# Designing a minibinder against a DUF6950 protein

How do you grip a surface where greasy side chains sit among positive charges? That is the problem posed by this site on a DUF6950 domain-containing protein from unclassified Caudoviricetes. Its leucine, alanine and methionine prefer to be covered, while the neighboring arginines and lysines need water or polar partners.

The target sequence: MNYINILEKYNFQELEYGKNDCNIQFLECFEPNIYKEILGRYKTELGGARKAKQLCGYMSIKELVLDNPNIYKPIDVNFVRYGDFFVNNHHIAICLGDKTFAYVDGHFRVVDTKIFTDDVKFKPYRKDI

The starting binder, 64 residues long: MSNMTPEELLELIMEMVEKELGSVSEEEVWKVFMLWVDAADEDEDINENAEFLRFFRDWLRANQ

Predicted complex (target, then binder):
């Protein structure tokens, strides 16, 4: 999967719920069937929770990831690689190797992956293909 | 889809509902939210928070 090509359109863009948020980016990368059904269908956090619950039974990406450990495996932070992702209570960041795609200072952009591997609140996962 | 935990989403809903409709319980909030999840979709351009508040108000009137 070429996550860089997928994420390029979100680069330096501001947050827009339902069109350009970290959930939409995650779904395009890892759950494209859900992405196709949910894109543009919500404008608020509450609306996003409702639509996600309707479409896949989960209100958030964190809920989806934690309830599916056979698909989304926890990864030792020392072995994080391209295509892994970080989750905390509020955010998702997609690892592109030495750089990670995340919401920083009002925009989605690449930053040093070390920011996330050094932060114990971010837990890394890998989709088992 | 939401960036919030279920607990954070509940807090958001309770703050929003209590401001407009008065005191509610956690049990009422989840019950009404799940009814709203199952309800028929309204016009896609309607503010979802306003739609939910209207839905909750109607539910309160029917269950008073």
């Amino acid at each position: 999967m070429n996550y860089i090509n997928i994420l390029e359109k979100y680069n330096f863009q501001e947050l827009e719920y339902g069109k350009n948020d970290c959930n939409i980016q995650f779904l395009e990368c890892f759950e494209p069937n859900i992405y196709k059904e949910i894109l543009g269908r919500y404008k608020t956090e509450l609306g996003g929770a409702r639509k996600a619950k309707q479409l896949c039974g989960y209100m958030s990406i964190k809920e989806l990831v934690l309830d599916n450990p056979n698909i989304y495996k926890p990864i030792d932070v020392n072995f994080v690689r391209y295509g892994d992702f970080f989750v905390n209570n509020h955010h998702i960041a997609i690892c592109l190797g030495d750089k990670t795609f995340a919401y920083v200072d009002g925009h989605f952009r690449v930053v040093d992956t070390k920011i996330f591997t050094d932060d114990v609140k971010f837990k890394p996962y890998r989709k088992d293909i | 889809m939401s960036n919030m935990t279920p607990e954070e989403l509940l807090e958001l809903i309770m703050e929003m509902v209590e401001k407009e409709l008065g005191s509610v319980s956690e049990e009422e909030v989840w019950k009404v939210f799940m009814l709203w999840v199952d309800a028929a979709d309204e016009d896609e351009d309607i503010n979802e928070n306003a739609e939910f508040l209207r839905f909750f108000r109607d539910w309160l009137r029917a269950n008073q």

Each variant makes one or two swaps in the current lead, the best design so far. Every structure, and every verdict on whether binding rises, falls or holds, is computed rather than measured.

1. Binder Asn3 hydrogen bonds to target Asn23 and, through its backbone, Glu45, while touching His90. Is swapping asparagine 3 to leucine beneficial? No, it is predicted to be inconsequential, and the starting design stays. Leucine rests against target Cys22, Asn23, His90 and Ile92, perhaps making up for the lost hydrogen bonds.

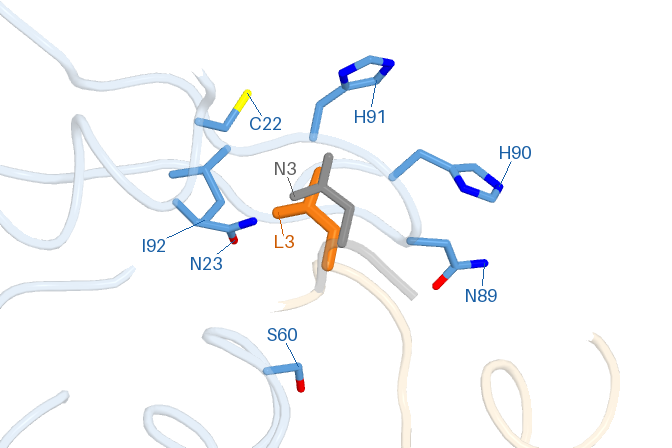
Asparagine 3 (gray) to leucine (orange), with target residues including Cys22, Asn23 and His90 in blue. In every panel, a dashed line is a polar contact in that particular model; only those that persist from model to model count as bonds in the text.

2. Binder Glu44, in a loop, only grazes target Lys43. Does glutamate 44 to tyrosine make a poorer binder? No, an equivalent one in the prediction. The ring is just as peripheral, which probably explains the tie despite small contact changes elsewhere.

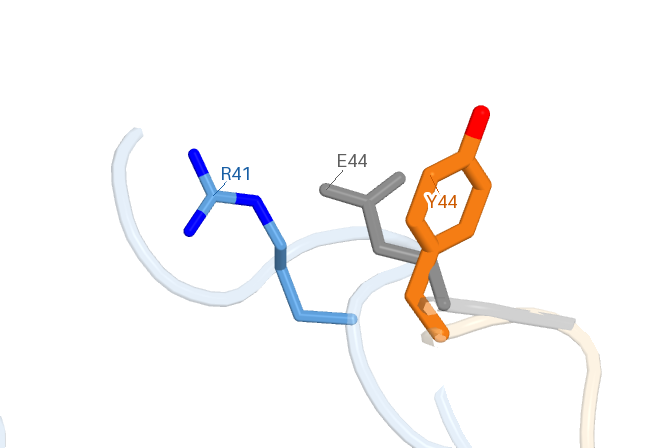
Glutamate 44 to tyrosine, beside target Arg41.

3. Binder Met1 nestles among target Asn23, Ala52, Ser60 and Ile61, with backbone hydrogen bonds to Asn23 and Gly48. Does methionine 1 to glutamine hurt? No, predicted binding is essentially unchanged. Glutamine moves to target Leu15, Cys22 and His91. Binder Ser2 loses its original contacts, but new hydrogen bonds from the tail to target Asn23 and Lys62 may compensate.

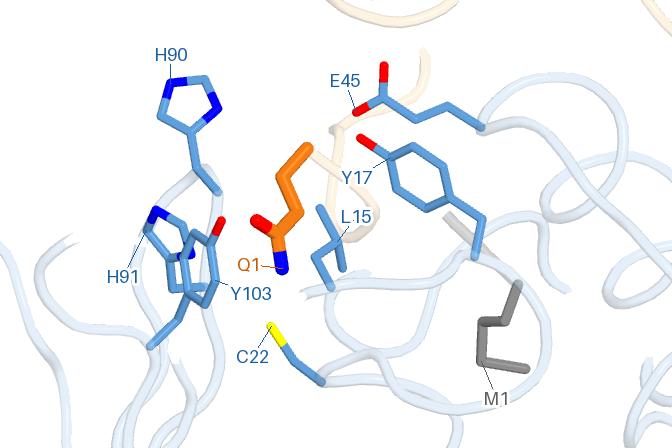
Methionine 1 to glutamine near target Leu15, Cys22 and His91, with the old binder overlaid on the new pose.

4. Val37, in the binder's second helix, lies against target Arg50, Lys53 and Gln54, while binder Glu44 skims target Lys43. With valine 37 to glutamate and glutamate 44 to aspartate, would the complex be more or less stable? Less stable, the prediction says. Glu37 keeps valine's partners and Asp44 gains salt bridges to target Arg41 and Lys51, but binder Met34 loses target Lys53. Partly burying a charge at 37 may be costly, though neither swap is tested alone.

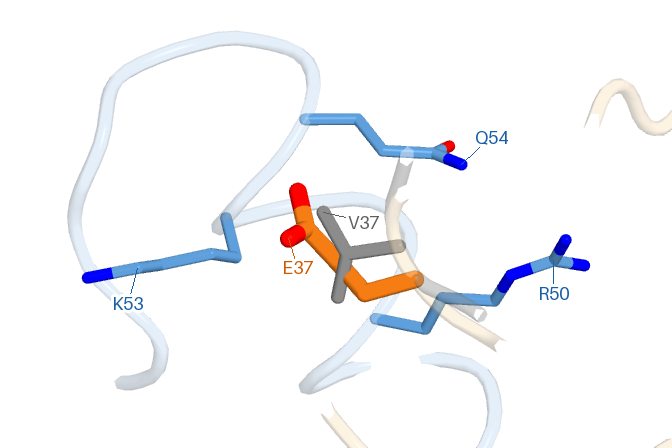
Valine 37 to glutamate, with target Arg50, Lys53 and Gln54.

5. In the binder's third helix, Glu48 touches target Tyr42 and Gly47 and hydrogen bonds to Lys43 and Thr44. Its neighbor Asn49 brushes target Thr44 and Leu46. Tighter or looser binding after glutamate 48 to aspartate and asparagine 49 to aspartate? Neither, really, as modelled. Asp48 nearly lets go while Asp49 hydrogen bonds to target Thr44, so one attachment seems to replace another.

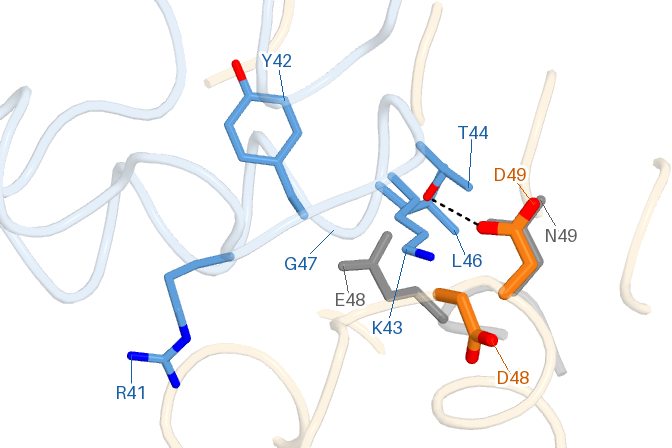
Glutamate 48 and asparagine 49, each to aspartate, near target Lys43 and Thr44.

6. In the binder's second helix, Trp36 covers target Leu46 and Arg50, and binder Val37 meets target Arg50, Lys53 and Gln54. Are tryptophan 36 to tyrosine and valine 37 to aspartate beneficial together? No, they are predicted to be severely detrimental. The binder cannot be placed reliably, so its contacts are unknown. A smaller ring and a new charge plausibly remove too much nonpolar surface.

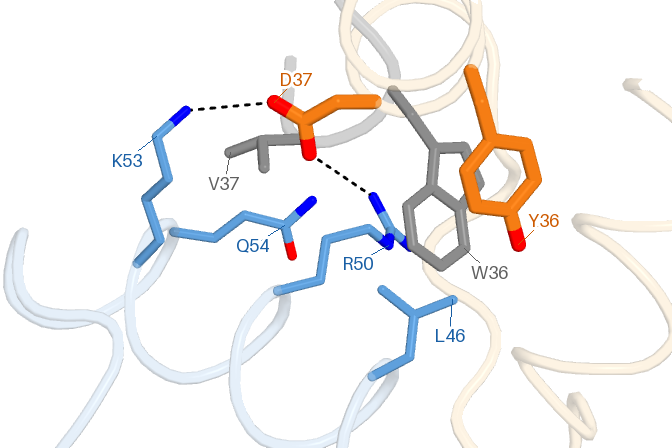
Tryptophan 36 to tyrosine and valine 37 to aspartate, with target Leu46, Arg50, Lys53 and Gln54.

7. Binder Glu48 hydrogen bonds to the backbone of target Lys43 and Thr44, and to the threonine's side chain. Does glutamate 48 to aspartate alone make a poorer binder? No, a better one by prediction, and it becomes the current lead. Aspartate keeps those bonds, and binder Asn49 adds one to target Thr44. The shorter acid may let both residues engage, a benefit that the second aspartate in variant 5 apparently cancels.

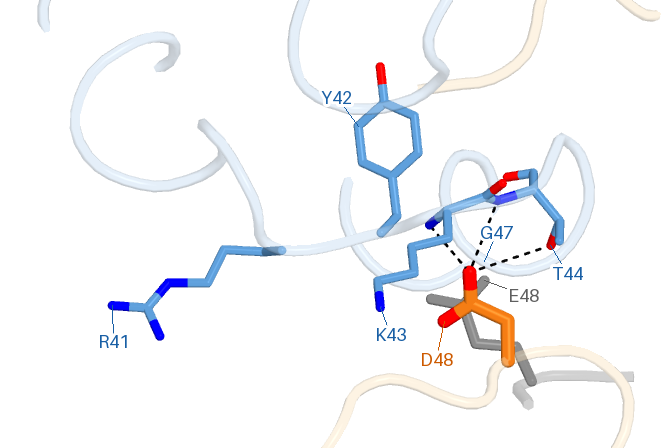
Glutamate 48 to aspartate, with target Tyr42, Lys43, Thr44 and Gly47.

8. In the current lead, Thr5 in the tail has no lasting target contact, and Ile13 in the first helix touches target Leu46. Do threonine 5 to proline and isoleucine 13 to methionine hurt? No, they help predicted binding, and both carry forward. Binder Met13 and Met16 now both meet target Leu46, while Pro5 only skims target Asn89 and His90. Fuller burial of the leucine could explain the gain, though this pair cannot assign the credit.

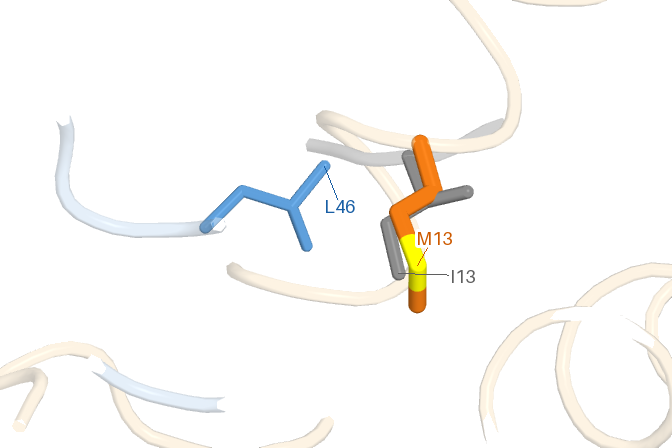
Isoleucine 13 to methionine, beside target Leu46.

9. Met4, in the binder's tail, leans on target Glu45. Would methionine 4 to leucine make the complex more or less stable? It is computed to be about equally stable. Leucine keeps the contact, suggesting that either nonpolar side chain serves.

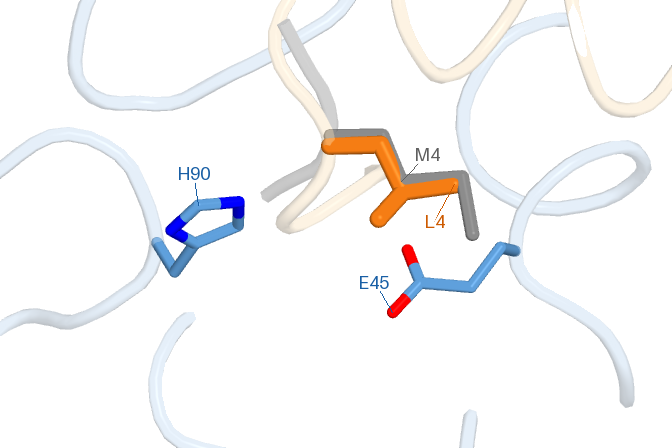
Methionine 4 to leucine, with target Glu45 and His90.

10. Binder Asn3 contacts target Asn23, Glu45 and His90, and binder Asp48 holds target Lys43 and Thr44. Tighter or looser after asparagine 3 to histidine and aspartate 48 to glutamate? Neither, by prediction, so the current lead stands. Histidine reaches target Tyr17, Asp21 and Cys22 and adds a hydrogen bond to Glu45, while binder Asn49 releases target Thr44. The gain and loss may cancel.

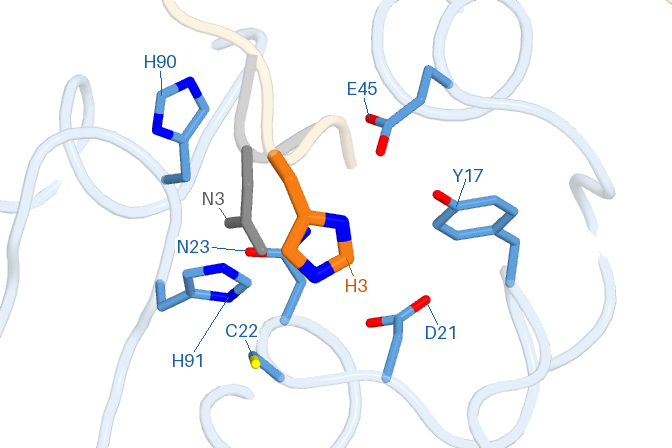
Asparagine 3 to histidine, with target Tyr17, Asp21, Cys22 and Glu45.

11. Glu8, in the binder's first helix, hydrogen bonds to target His90, as binder Asp48 does to target Lys43 and Thr44. Are glutamate 8 to glutamine and aspartate 48 to glycine beneficial? No, they are detrimental to modelled binding. Both positions keep only glancing contacts. Binder Ile46 and Asn47 pick up target Lys43 and Thr44, but apparently cannot replace the acids' hydrogen bonds.

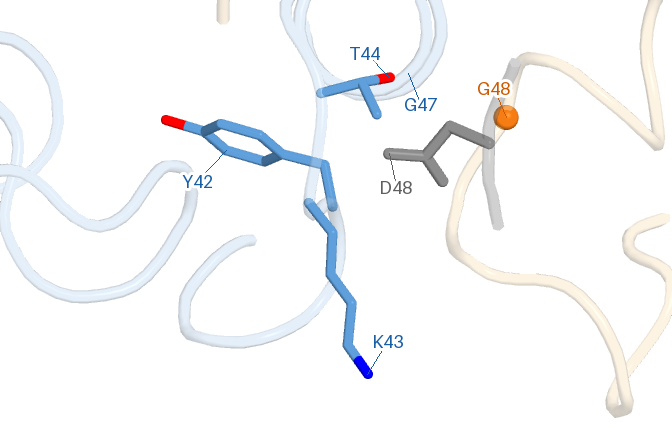
Aspartate 48 to glycine, with target Lys43, Thr44 and Gly47.

12. Ala50, in the binder's third helix, has no regular partner on the target. Does alanine 50 to glutamate make a poorer binder? No, it is expected to bind equally well. Glutamate finds no partner either, so the position probably lies outside the interface.

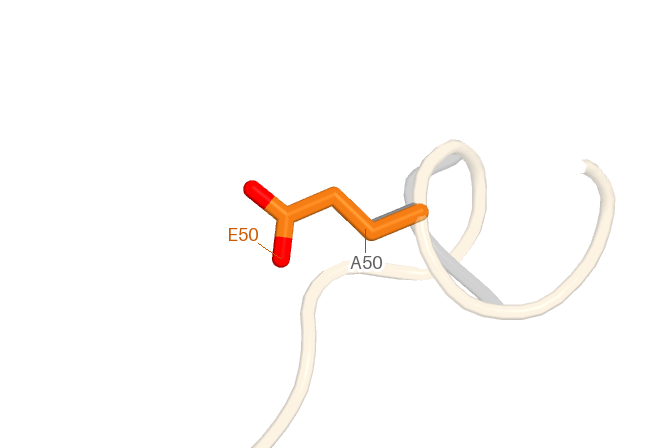
Alanine 50 to glutamate, with no target residue near enough to draw.

13. Binder Met34, in the second helix, touches target Lys53, and binder Asp48 bonds to target Lys43 and Thr44. Do methionine 34 to phenylalanine and aspartate 48 to phenylalanine hurt? Yes, predicted binding suffers. Phe34 retains its partner, and Phe48 lies against target Arg41, Tyr42 and Gly47 without the hydrogen bonds. Their loss is a likely cause, as in variant 11, though Phe34 may contribute.

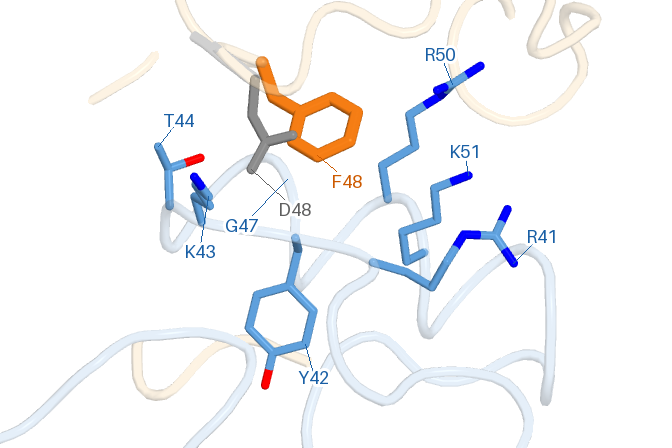
Aspartate 48 to phenylalanine, with target Arg41, Tyr42 and Gly47.

14. Binder Met1 sits by target Asn23, Ala52, Ser60 and Ile61, and Leu9 in the binder's first helix covers target Leu46 and Ala49. Would methionine 1 to glutamine and leucine 9 to glutamate leave the complex more or less stable? Far less stable, as computed. Gln1 only grazes target Asp67, Glu9 shifts to target Met59, and binder Ser2 loses its contacts. Since Gln1 is tolerated in variant 3, suspicion falls on putting a charge at nonpolar position 9.

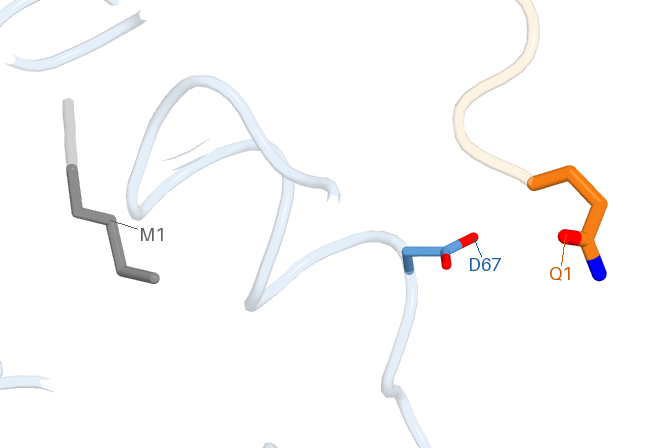
Methionine 1 to glutamine near target Asp67, with the old binder overlaid on the new pose.

15. Binder Met34 rests on target Lys53, and binder Trp36 on target Leu46 and Arg50. Tighter or looser after methionine 34 to aspartate and tryptophan 36 to aspartate? Much looser, by prediction, with no trustworthy arrangement of the complex. Acids might seem to suit this positive surface, but aspartates give up nonpolar bulk and may also weaken the binder's helix.

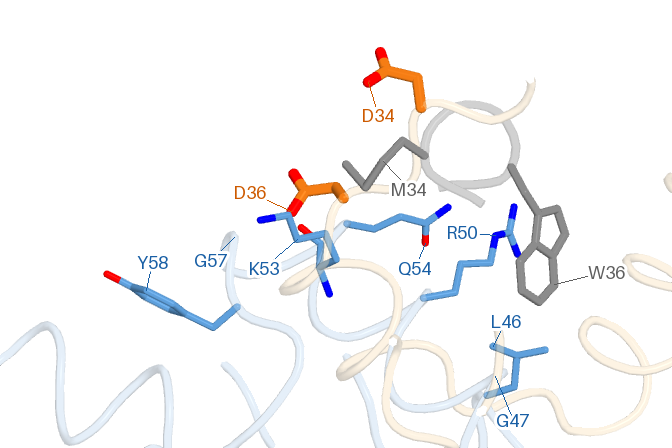
Methionine 34 and tryptophan 36, each to aspartate, overlaid on the earlier design's pose near target Leu46, Arg50 and Lys53.

16. Binder Pro5 lightly touches target Asn89 and His90, and Ala40, in a binder loop, brushes target Arg50. Are proline 5 to threonine and alanine 40 to proline beneficial? No, they are computed to be inconsequential. Both new residues stay at the fringe. Losing Pro5 without evident cost hints that Met13 matters more in variant 8.

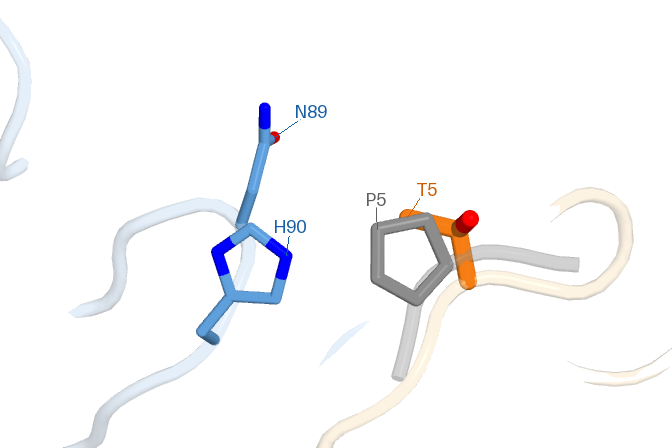
Proline 5 to threonine, with target Asn89 and His90.

17. The current lead still has Ala40 just within reach of target Arg50. Does alanine 40 to proline alone make a poorer binder? No, the prediction is an equivalent one. The contact stays marginal, and the tie suggests that Pro40 masks no real effect in variant 16.

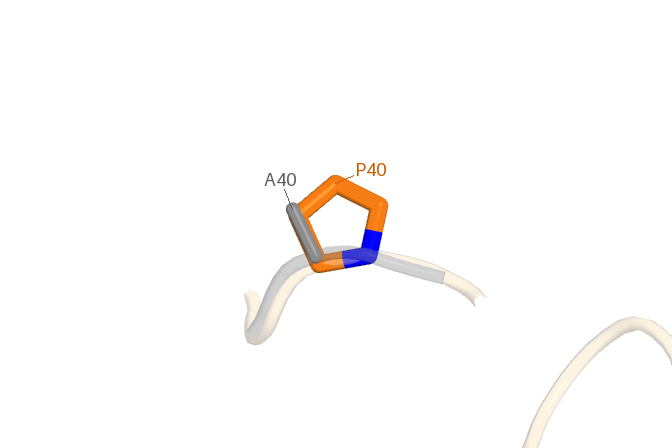
Alanine 40 to proline, with no target residue close enough to show.

18. Binder Met4 lies against target Glu45, and Asn47, in a binder loop, skims target Thr44. Do methionine 4 to glutamate and asparagine 47 to phenylalanine hurt? Yes, they hurt modelled binding. The binder shifts, leaving Glu4 grazing target Met59 and Phe47 without a steady partner, and binder Met1 loses target Asn23 and Gly48. Repulsion between Glu4 and target Glu45 is plausible, but either swap could be responsible.

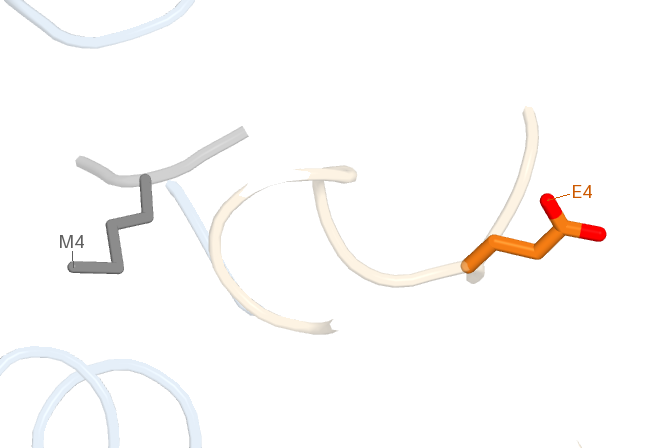
Methionine 4 to glutamate, with the old binder overlaid on the new pose and no target residue near enough to draw.

The best design overall is variant 8, which is predicted to bind better than the start. It carries threonine 5 to proline, isoleucine 13 to methionine and glutamate 48 to aspartate.

Its sequence: MSNMPPEELLELMMEMVEKELGSVSEEEVWKVFMLWVDAADEDEDINDNAEFLRFFRDWLRANQ

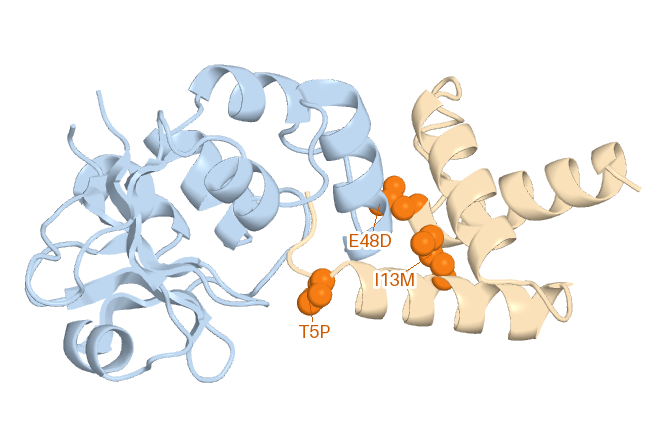
The final complex, with the target pale blue, the binder pale orange and the side chains changed from the start as orange spheres.

So what does this target want? The predictions favor a nonpolar cover over target Leu46, supplied by binder Leu9, Met13, Met16, Phe33, Trp36 and Phe52. They also favor nonpolar side chains at binder positions 34, 36 and 37, along target Arg50, Lys53 and Gln54. Charge pairing comes from binder Asp41 and Glu51, which both form salt bridges with target Arg50.

At the target's Lys43 and Thr44 loop, the favored partners are a short acid at binder position 48 and a neutral asparagine at 49. Binder Glu8 adds a hydrogen bond to target His90. The tail also makes contacts but tolerates several swaps, and the single swaps at binder positions 40, 44 and 50 change little.

The predictions argue against stripping the hydrogen bonds from binder position 48, and especially against replacing nonpolar interface residues with acids. Both warnings rest on paired swaps, but every variant with an acid at binder position 4, 9, 34, 36 or 37 is predicted to bind worse, despite the site's many positive charges.